# Substitutions in a minibinder directed at an invasion associated locus B family protein

The target was an invasion associated locus B family protein from Alphaproteobacteria, possibly a single domain of it.

Target sequence: MSRYWTAMVMLAGLLLGNVEARADVVERNAVGIWSLEAHKKDGAFDYCTVTSQYGGGAEVHFMLTRKLQWSILIKNPKWNWRPESEGTATYWIDSQERRNGRAMALRADVLMVVLADSQELLGEIREGNVMYFEPQGANNFSITLKGTSDALGALMSCLRRHYR

Starting minibinder sequence: MFDFVSVNSFDDLRRLLAEMARDEDVSLQDLHLLYLIMLFIYTEERSRSRDRDRRDLDRERDEFLRDFRRVFRDRGGDDIDF

This is the structural model for those sequences.
Amino acid sequence: MSRYWTAMVMLAGLLLGNVEARADVVERNAVGIWSLEAHKKDGAFDYCTVTSQYGGGAEVHFMLTRKLQWSILIKNPKWNWRPESEGTATYWIDSQERRNGRAMALRADVLMVVLADSQELLGEIREGNVMYFEPQGANNFSITLKGTSDALGALMSCLRRHYR
Amino acid sequence: MFDFVSVNSFDDLRRLLAEMARDEDVSLQDLHLLYLIMLFIYTEERSRSRDRDRRDLDRERDEFLRDFRRVFRDRGGDDIDF
């Protein structure tokens, strides 16, 4: 009798823990080499991402938040940024026009760059080959844009589904 | 309550913008979302279009943006930076 009730309580606790973990990611789909996710925080929609692995432990995320900020997050395990440091980054695609964006080190190994809300930039990322970055006071780097047309389409569709 | 999921063409965009223009509870953030949806529809359709069709598409975009800017400005949109 008591052993049976104890097992039910432990199972209930495990189920609640599992539900809470899964509630943070409320949608997950593959889009070619990209993984689409929708995230909640405290029960409310927070953001959508598409993520791809770039080798050497590097990751690239495009993110679109419920407040409609869109940004690129680059993880590189070799980086050692001062967390929460802020600045600017120059970025561009292939041989196209250079742009400046606000940049922030979210973690020692993660840089966020805020992207412009422009037709031209969106088209360049969707159709281009290589995106270049010149972060203020740091080494330059680049990423390839494979599969980004479909990935960014899926990112917008995710926002449209979860915006409310 | 606006249906952002079923917006797939410039006809849909114009219809939804007109509906939003008549609703005083529409926020500038709601209008910003419609703008982003237009950007994605335009770039998708432009990438698939031949040169002849692109002229018509650009005309549709310009017409939408003219109306959008009017609605956005009427709601105080000059104070909000995208």

Every structure and effect reported here rests on a model's assessment of the interface, and was computed rather than measured.

## Step 1: V5W+D30F+Y42T

Once V5W+D30F+Y42T was made, the binder was predicted to grip the target more loosely than the starting design, which remained the running best. Trp5, in the binder's N-terminal loop, added contact with target Arg160 and Arg161. In helix 2, however, Phe30 could only lie against target Tyr163, to which Asp30 had hydrogen-bonded, and the short Thr42 hardly reached target Gln119. Binder Gln29 also lost its bond to the backbone of target Arg66. These losses probably outweighed the gain.

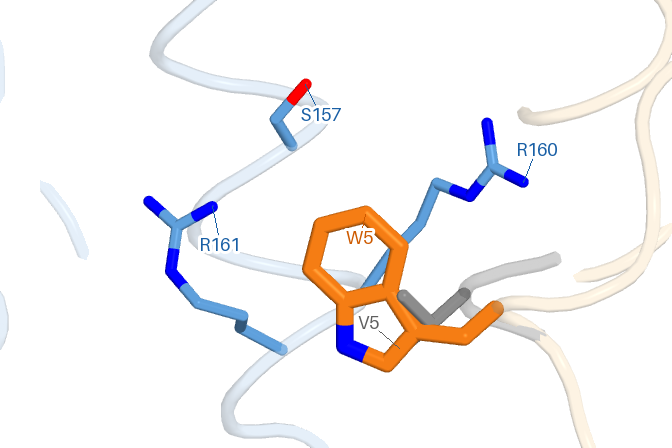
V5W beside target Ser157, Arg160 and Arg161, with the old side chain gray, the new one orange and target residues blue. Each close-up shows one of several predicted models, with close polar atoms joined by dashes; a bond that most other predictions lack is treated as absent in the text.

## Step 2: F2Y+E44M+F82E

For F2Y+E44M+F82E, weaker binding was computed, and the variant was discarded. In the binder's N-terminal loop, Tyr2 lost the backbone hydrogen bond that Phe2 had made to target Arg164. In helix 2, uncharged Met44 touched target Arg126 but could not reproduce the glutamate's salt bridge. At the C-terminus, Glu82 gave up a marginal contact with target Asp117. No single loss could be held responsible.

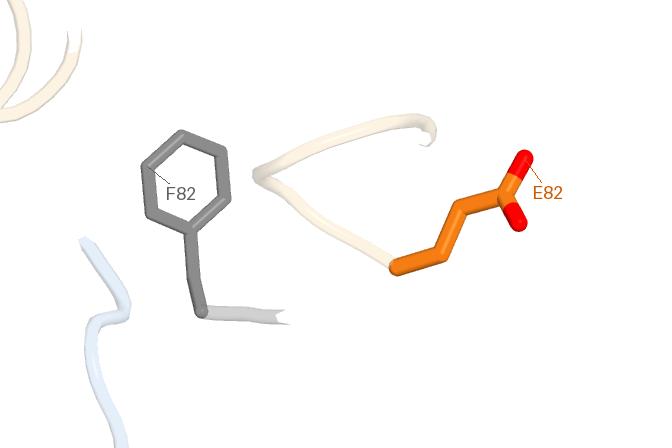
F82E, with the old binder superposed on the new pose and no target residue near enough to draw.

## Step 3: V5T+I37M+E44K

The predicted grip of the V5T+I37M+E44K variant neither tightened nor loosened appreciably, and it was not retained. Binder Thr5 kept the backbone bond to target Arg160, and Met37, in helix 2, rested against that arginine as isoleucine had. Lys44 only grazed the like-charged target Arg126. The salt bridge therefore seemed dispensable, although new contacts, from binder Asn8 to target Arg160 and binder Leu39 to target Asp117, may have compensated.

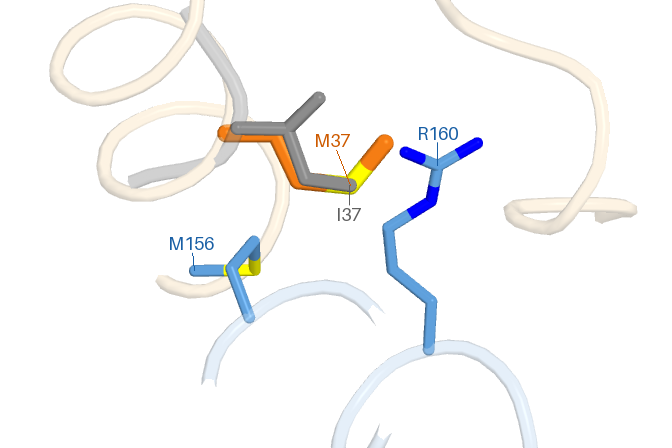
I37M with target Met156 and Arg160.

## Step 4: M1R

When M1R was introduced, predicted binding improved, and the variant became the running best. The binder's first residue had lain against target Arg164 as methionine, but scarcely met it as arginine. The contacts did not explain the gain.

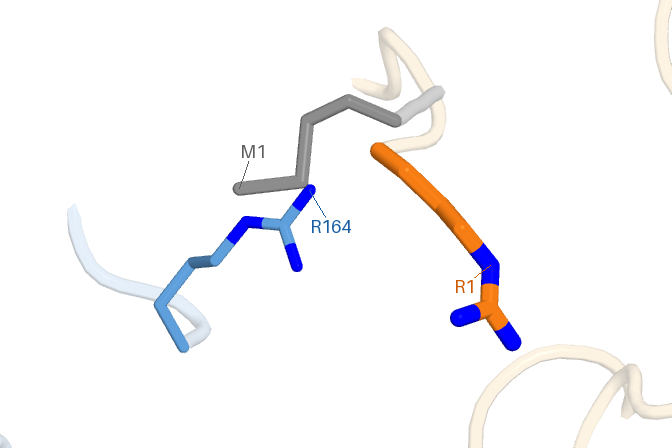
M1R with target Arg164.

## Step 5: V7Y

With V7Y added, the binder was expected to hold the target more loosely than the running best did, so the substitution was dropped. Tyr7 preserved the loop's backbone bond to target Arg160, and its neighbours gained contacts. Two hydrogen bonds from helix 2 disappeared, however: binder Gln29 to target Tyr163, and binder Thr43 to target Arg126. The bulky ring may have shifted how the helix sat.

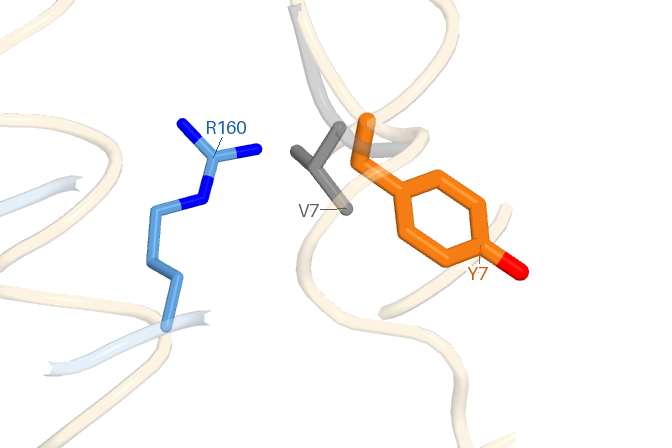
V7Y with target Arg160.

## Step 6: S6D+Q29E+L33W

For S6D+Q29E+L33W, the computation gave far weaker binding and no reliable placement of the binder, and the variant was rejected. Binder Ser6 had been a peripheral loop residue. In helix 2, Gln29 had hydrogen-bonded to target Tyr163 and the Arg66 backbone, while Leu33 had nestled among target Leu68, Leu159 and Tyr163. Glutamate lacks glutamine's amide donor, and tryptophan may have overfilled the leucine's site.

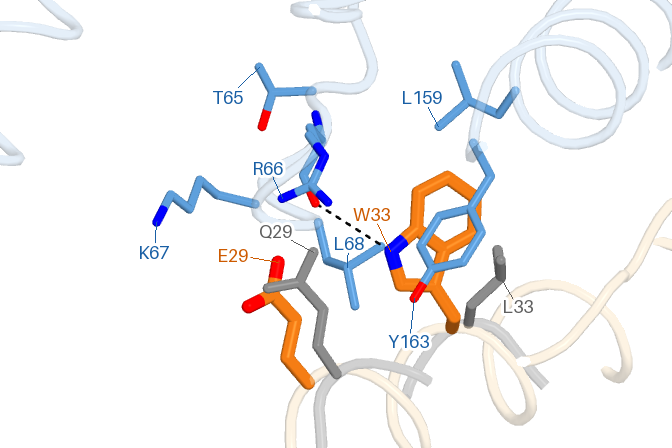
L33W and Q29E near target Arg66, Leu68, Leu159 and Tyr163.

## Step 7: T43S

The modelled grip of the T43S variant stayed about the same, and the running best stood. In binder helix 2, serine preserved both the contact with target Leu122 and the hydrogen bond to target Arg126, suggesting that threonine's methyl group contributed little.

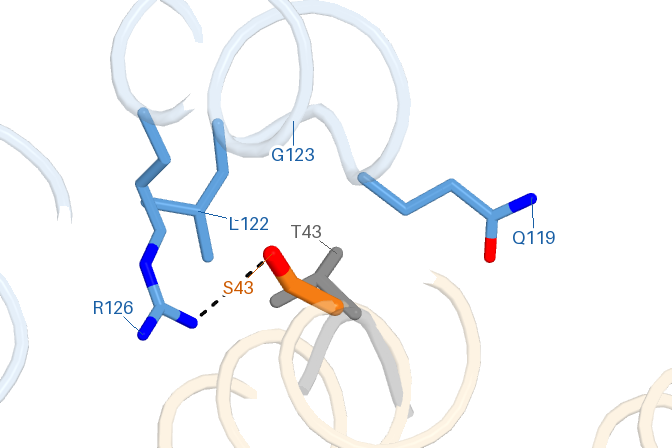
T43S with target Gln119, Leu122, Gly123 and Arg126.

## Step 8: S27R

Introducing S27R left predicted binding essentially unchanged, and it was not adopted at this step. Binder Ser27, in the loop before helix 2, had made no lasting contact, whereas the longer arginine hydrogen-bonded to target Tyr163 and the backbone of Arg164. Such bonds near the target's C-terminus may have done little more than replace bonds to water.

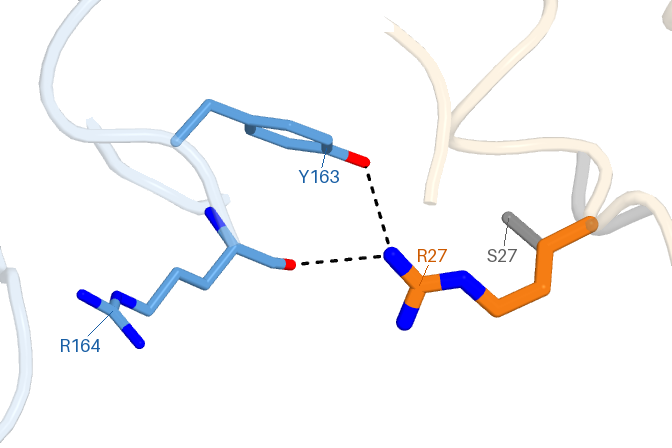
S27R with target Tyr163 and Arg164.

## Step 9: R1T

Once R1T was made, the binder was predicted to grip about as tightly as the running best, which kept Arg1. Threonine lost even the faint contact with target Arg164, so the earlier gain at the binder's N-terminus apparently did not require a positive charge.

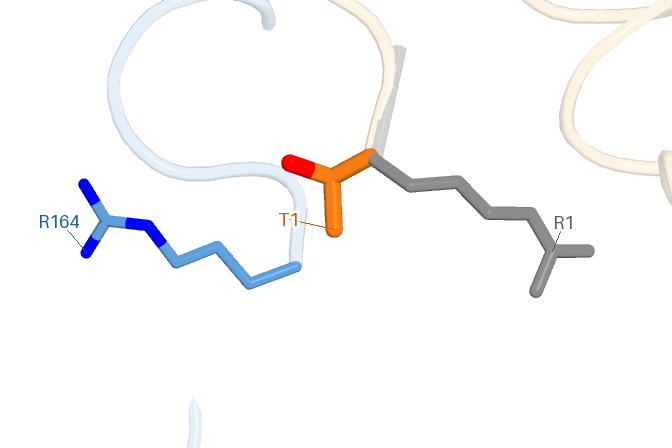
R1T with target Arg164.

## Step 10: F4W

Computed binding was virtually unaltered by F4W, which was set aside. Like phenylalanine, tryptophan in the binder's N-terminal loop leaned on target Tyr163 and made a backbone bond to target Arg160. The larger ring also lay against that arginine, but the added surface brought no evident benefit.

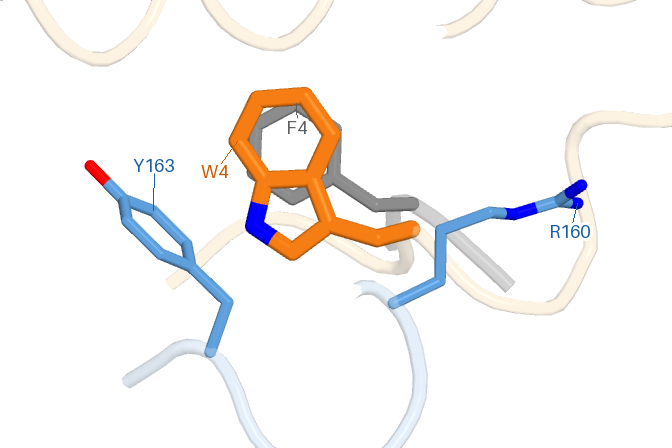
F4W with target Arg160 and Tyr163.

## Step 11: F40L+E44V+R61A

The predicted grip of the F40L+E44V+R61A variant loosened greatly, leaving no dependable bound arrangement, and it was discarded. In binder helix 2, Phe40 had covered target Leu122, Leu152 and Met156, and Glu44 had paired with target Arg126. From helix 3, Arg61 had hydrogen-bonded to target Gln119. Since a variant lacking Glu44 had been tolerated, the smaller hydrophobic side chain at 40 and the loss of Arg61 were the likelier causes.

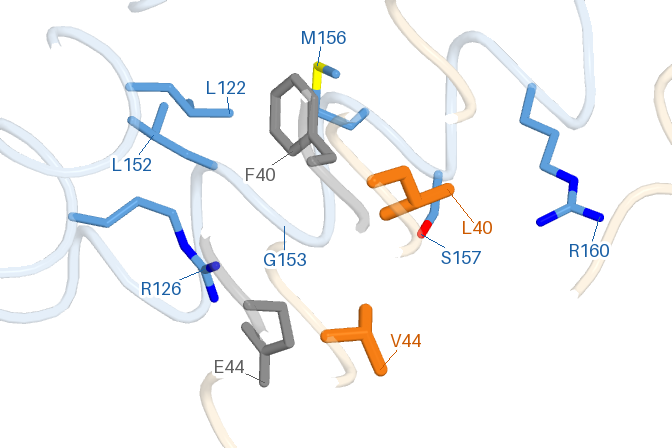
F40L and E44V near target Leu122, Arg126, Leu152 and Met156.

## Step 12: N8L+Q29D+L36I

When N8L+Q29D+L36I was introduced, predicted binding was severely weakened, the binder's position became uncertain, and the running best was kept. Binder Asn8 had only skirted target Arg160 from its loop. In helix 2, aspartate was shorter than Gln29 and lacked its amide donor, while branching near the backbone may have kept Ile36 from fitting against target Leu68 and Asp117 as leucine had.

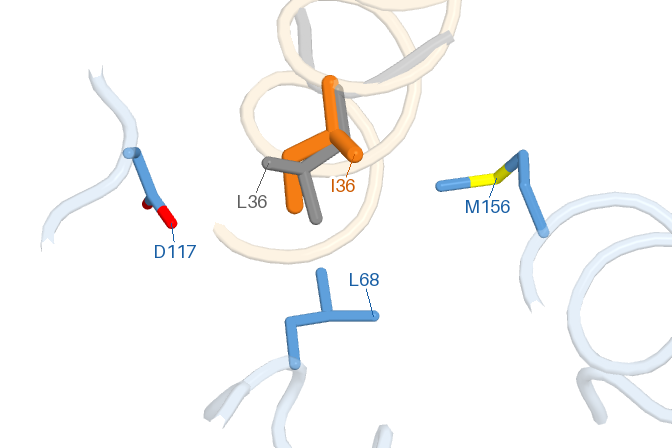
L36I near target Leu68, Asp117 and Met156, with the variant superposed on the earlier design's pose.

## Step 13: N8L+Q29R+Y35W

With N8L+Q29R+Y35W, the binder was expected to grip far more loosely than the running best, and the variant was dropped. Binder Leu8 remained marginal. In helix 2, Trp35 gained contact with target Asp117 while Leu36 lost it. Arg29 still touched target Leu68 and Tyr163 but made neither of glutamine's hydrogen bonds. All three replacements of Gln29 had thus accompanied large predicted losses, which implicated its amide, although none was tested alone.

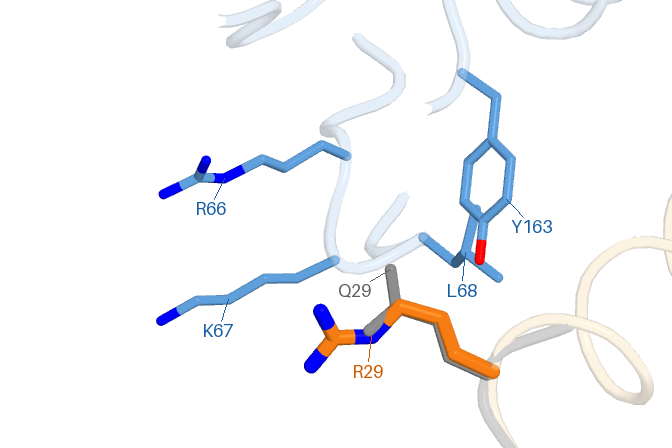
Q29R with target Arg66, Lys67, Leu68 and Tyr163.

## Step 14: N8G+I37L+E44Q

Weaker binding was computed for N8G+I37L+E44Q, which was not carried forward. In binder helix 2, Leu37 added target Met156 to its contact with Arg160, but neutral Gln44 hardly reached target Arg126. Gly8 lost a slight contact with target Arg160 and may have made the binder's loop more flexible. The individual contributions remained unresolved.

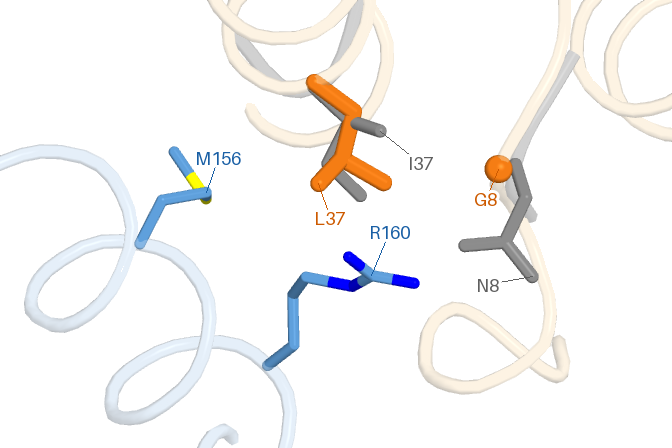
I37L and N8G with target Met156 and Arg160.

## Step 15: I37V

The modelled grip of the I37V variant loosened, and isoleucine was retained. Valine, one carbon smaller, still met target Arg160, but binder Gln29 lost its hydrogen bond to target Tyr163. Filling this site less fully may have unsettled helix 2.

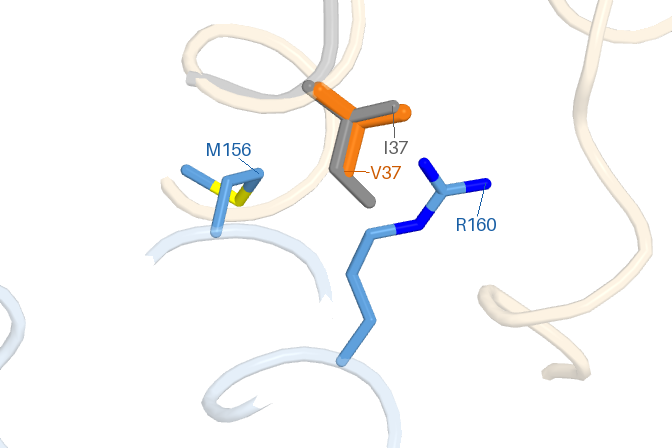
I37V with target Met156 and Arg160.

## Step 16: L36A+F40S+D81E

Introducing L36A+F40S+D81E weakened predicted binding sharply and left no credible docking, so the variant was rejected. Alanine and serine removed much of the nonpolar face of binder helix 2, which had met target Leu68, Leu122, Leu152 and Met156. This seemed a likelier cause than the conservative change to binder Asp81, a loop residue that had merely brushed target Asp117.

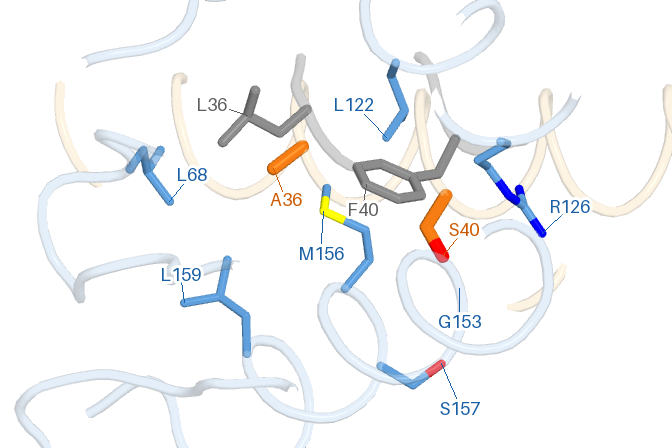
F40S and L36A near target Leu68, Leu122, Met156 and Leu159.

## Step 17: S27R+Y35R+T43S

Once S27R+Y35R+T43S was made, the binder was predicted to grip more tightly than the running best, and all three substitutions were kept. Binder Arg27 hydrogen-bonded to target Tyr163, and Ser43 preserved threonine's contacts. In helix 2, Arg35 formed a salt bridge with target Asp117, which tyrosine had scarcely reached. Binder Leu36 and Ile37 gained contact with target Met156, while Phe4 and Val5 lost their backbone bonds to target Arg160. Because S27R and T43S had each been neutral alone, the salt bridge was the most plausible source of the gain, though a combined effect could not be excluded.

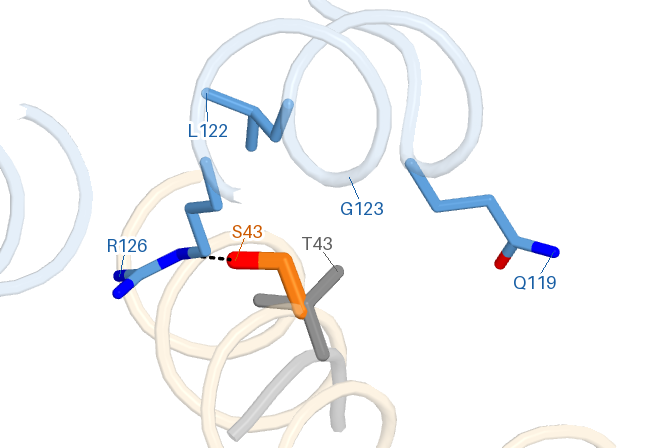
T43S with target Gln119, Leu122, Gly123 and Arg126.

## The resulting design

The best design overall carried M1R+S27R+Y35R+T43S. Its interface was modelled with confidence, and its predicted binding was far stronger than that of the starting design.

Final sequence: RFDFVSVNSFDDLRRLLAEMARDEDVRLQDLHLLRLIMLFIYSEERSRSRDRDRRDLDRERDEFLRDFRRVFRDRGGDDIDF

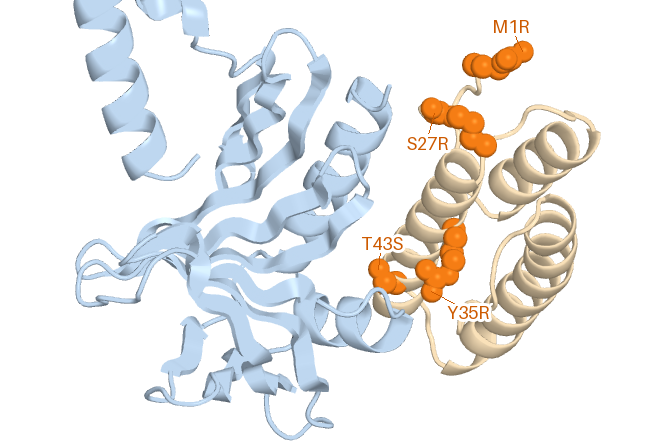
The whole final complex, with the target pale blue, the binder pale orange and side chains that differ from the start as orange spheres.

## What the target wanted from a binder

The predictions favored a hydrophobic face on binder helix 2: leucine at 33 against target Leu68, Leu159 and Tyr163, leucine at 36 and isoleucine at 37 against target Met156, and phenylalanine at 40 against target Trp70, Leu122, Leu152 and Met156. Apart from position 37, the evidence came from combined substitutions.

Around that face, they favored matched polar groups: the binder's Gln29 amide for the target's Arg66 backbone and Tyr163, Asp30 also for Tyr163, Arg35 for target Asp117, a small hydroxyl side chain at 43 for target Arg126, and Arg61 for target Gln119. Binder position 44 was less clear-cut, and Glu44 touched target Arg126 without a salt bridge in the final model. At binder position 1, arginine and threonine served about equally, with arginine preferred to methionine.

The predictions argued against tyrosine at binder position 7 and valine at 37 and, less directly, against a charged residue at 29, tryptophan at 33, and smaller side chains at 36 and 40. Extra contacts from binder positions 4 or 27 brought no predicted advantage by themselves.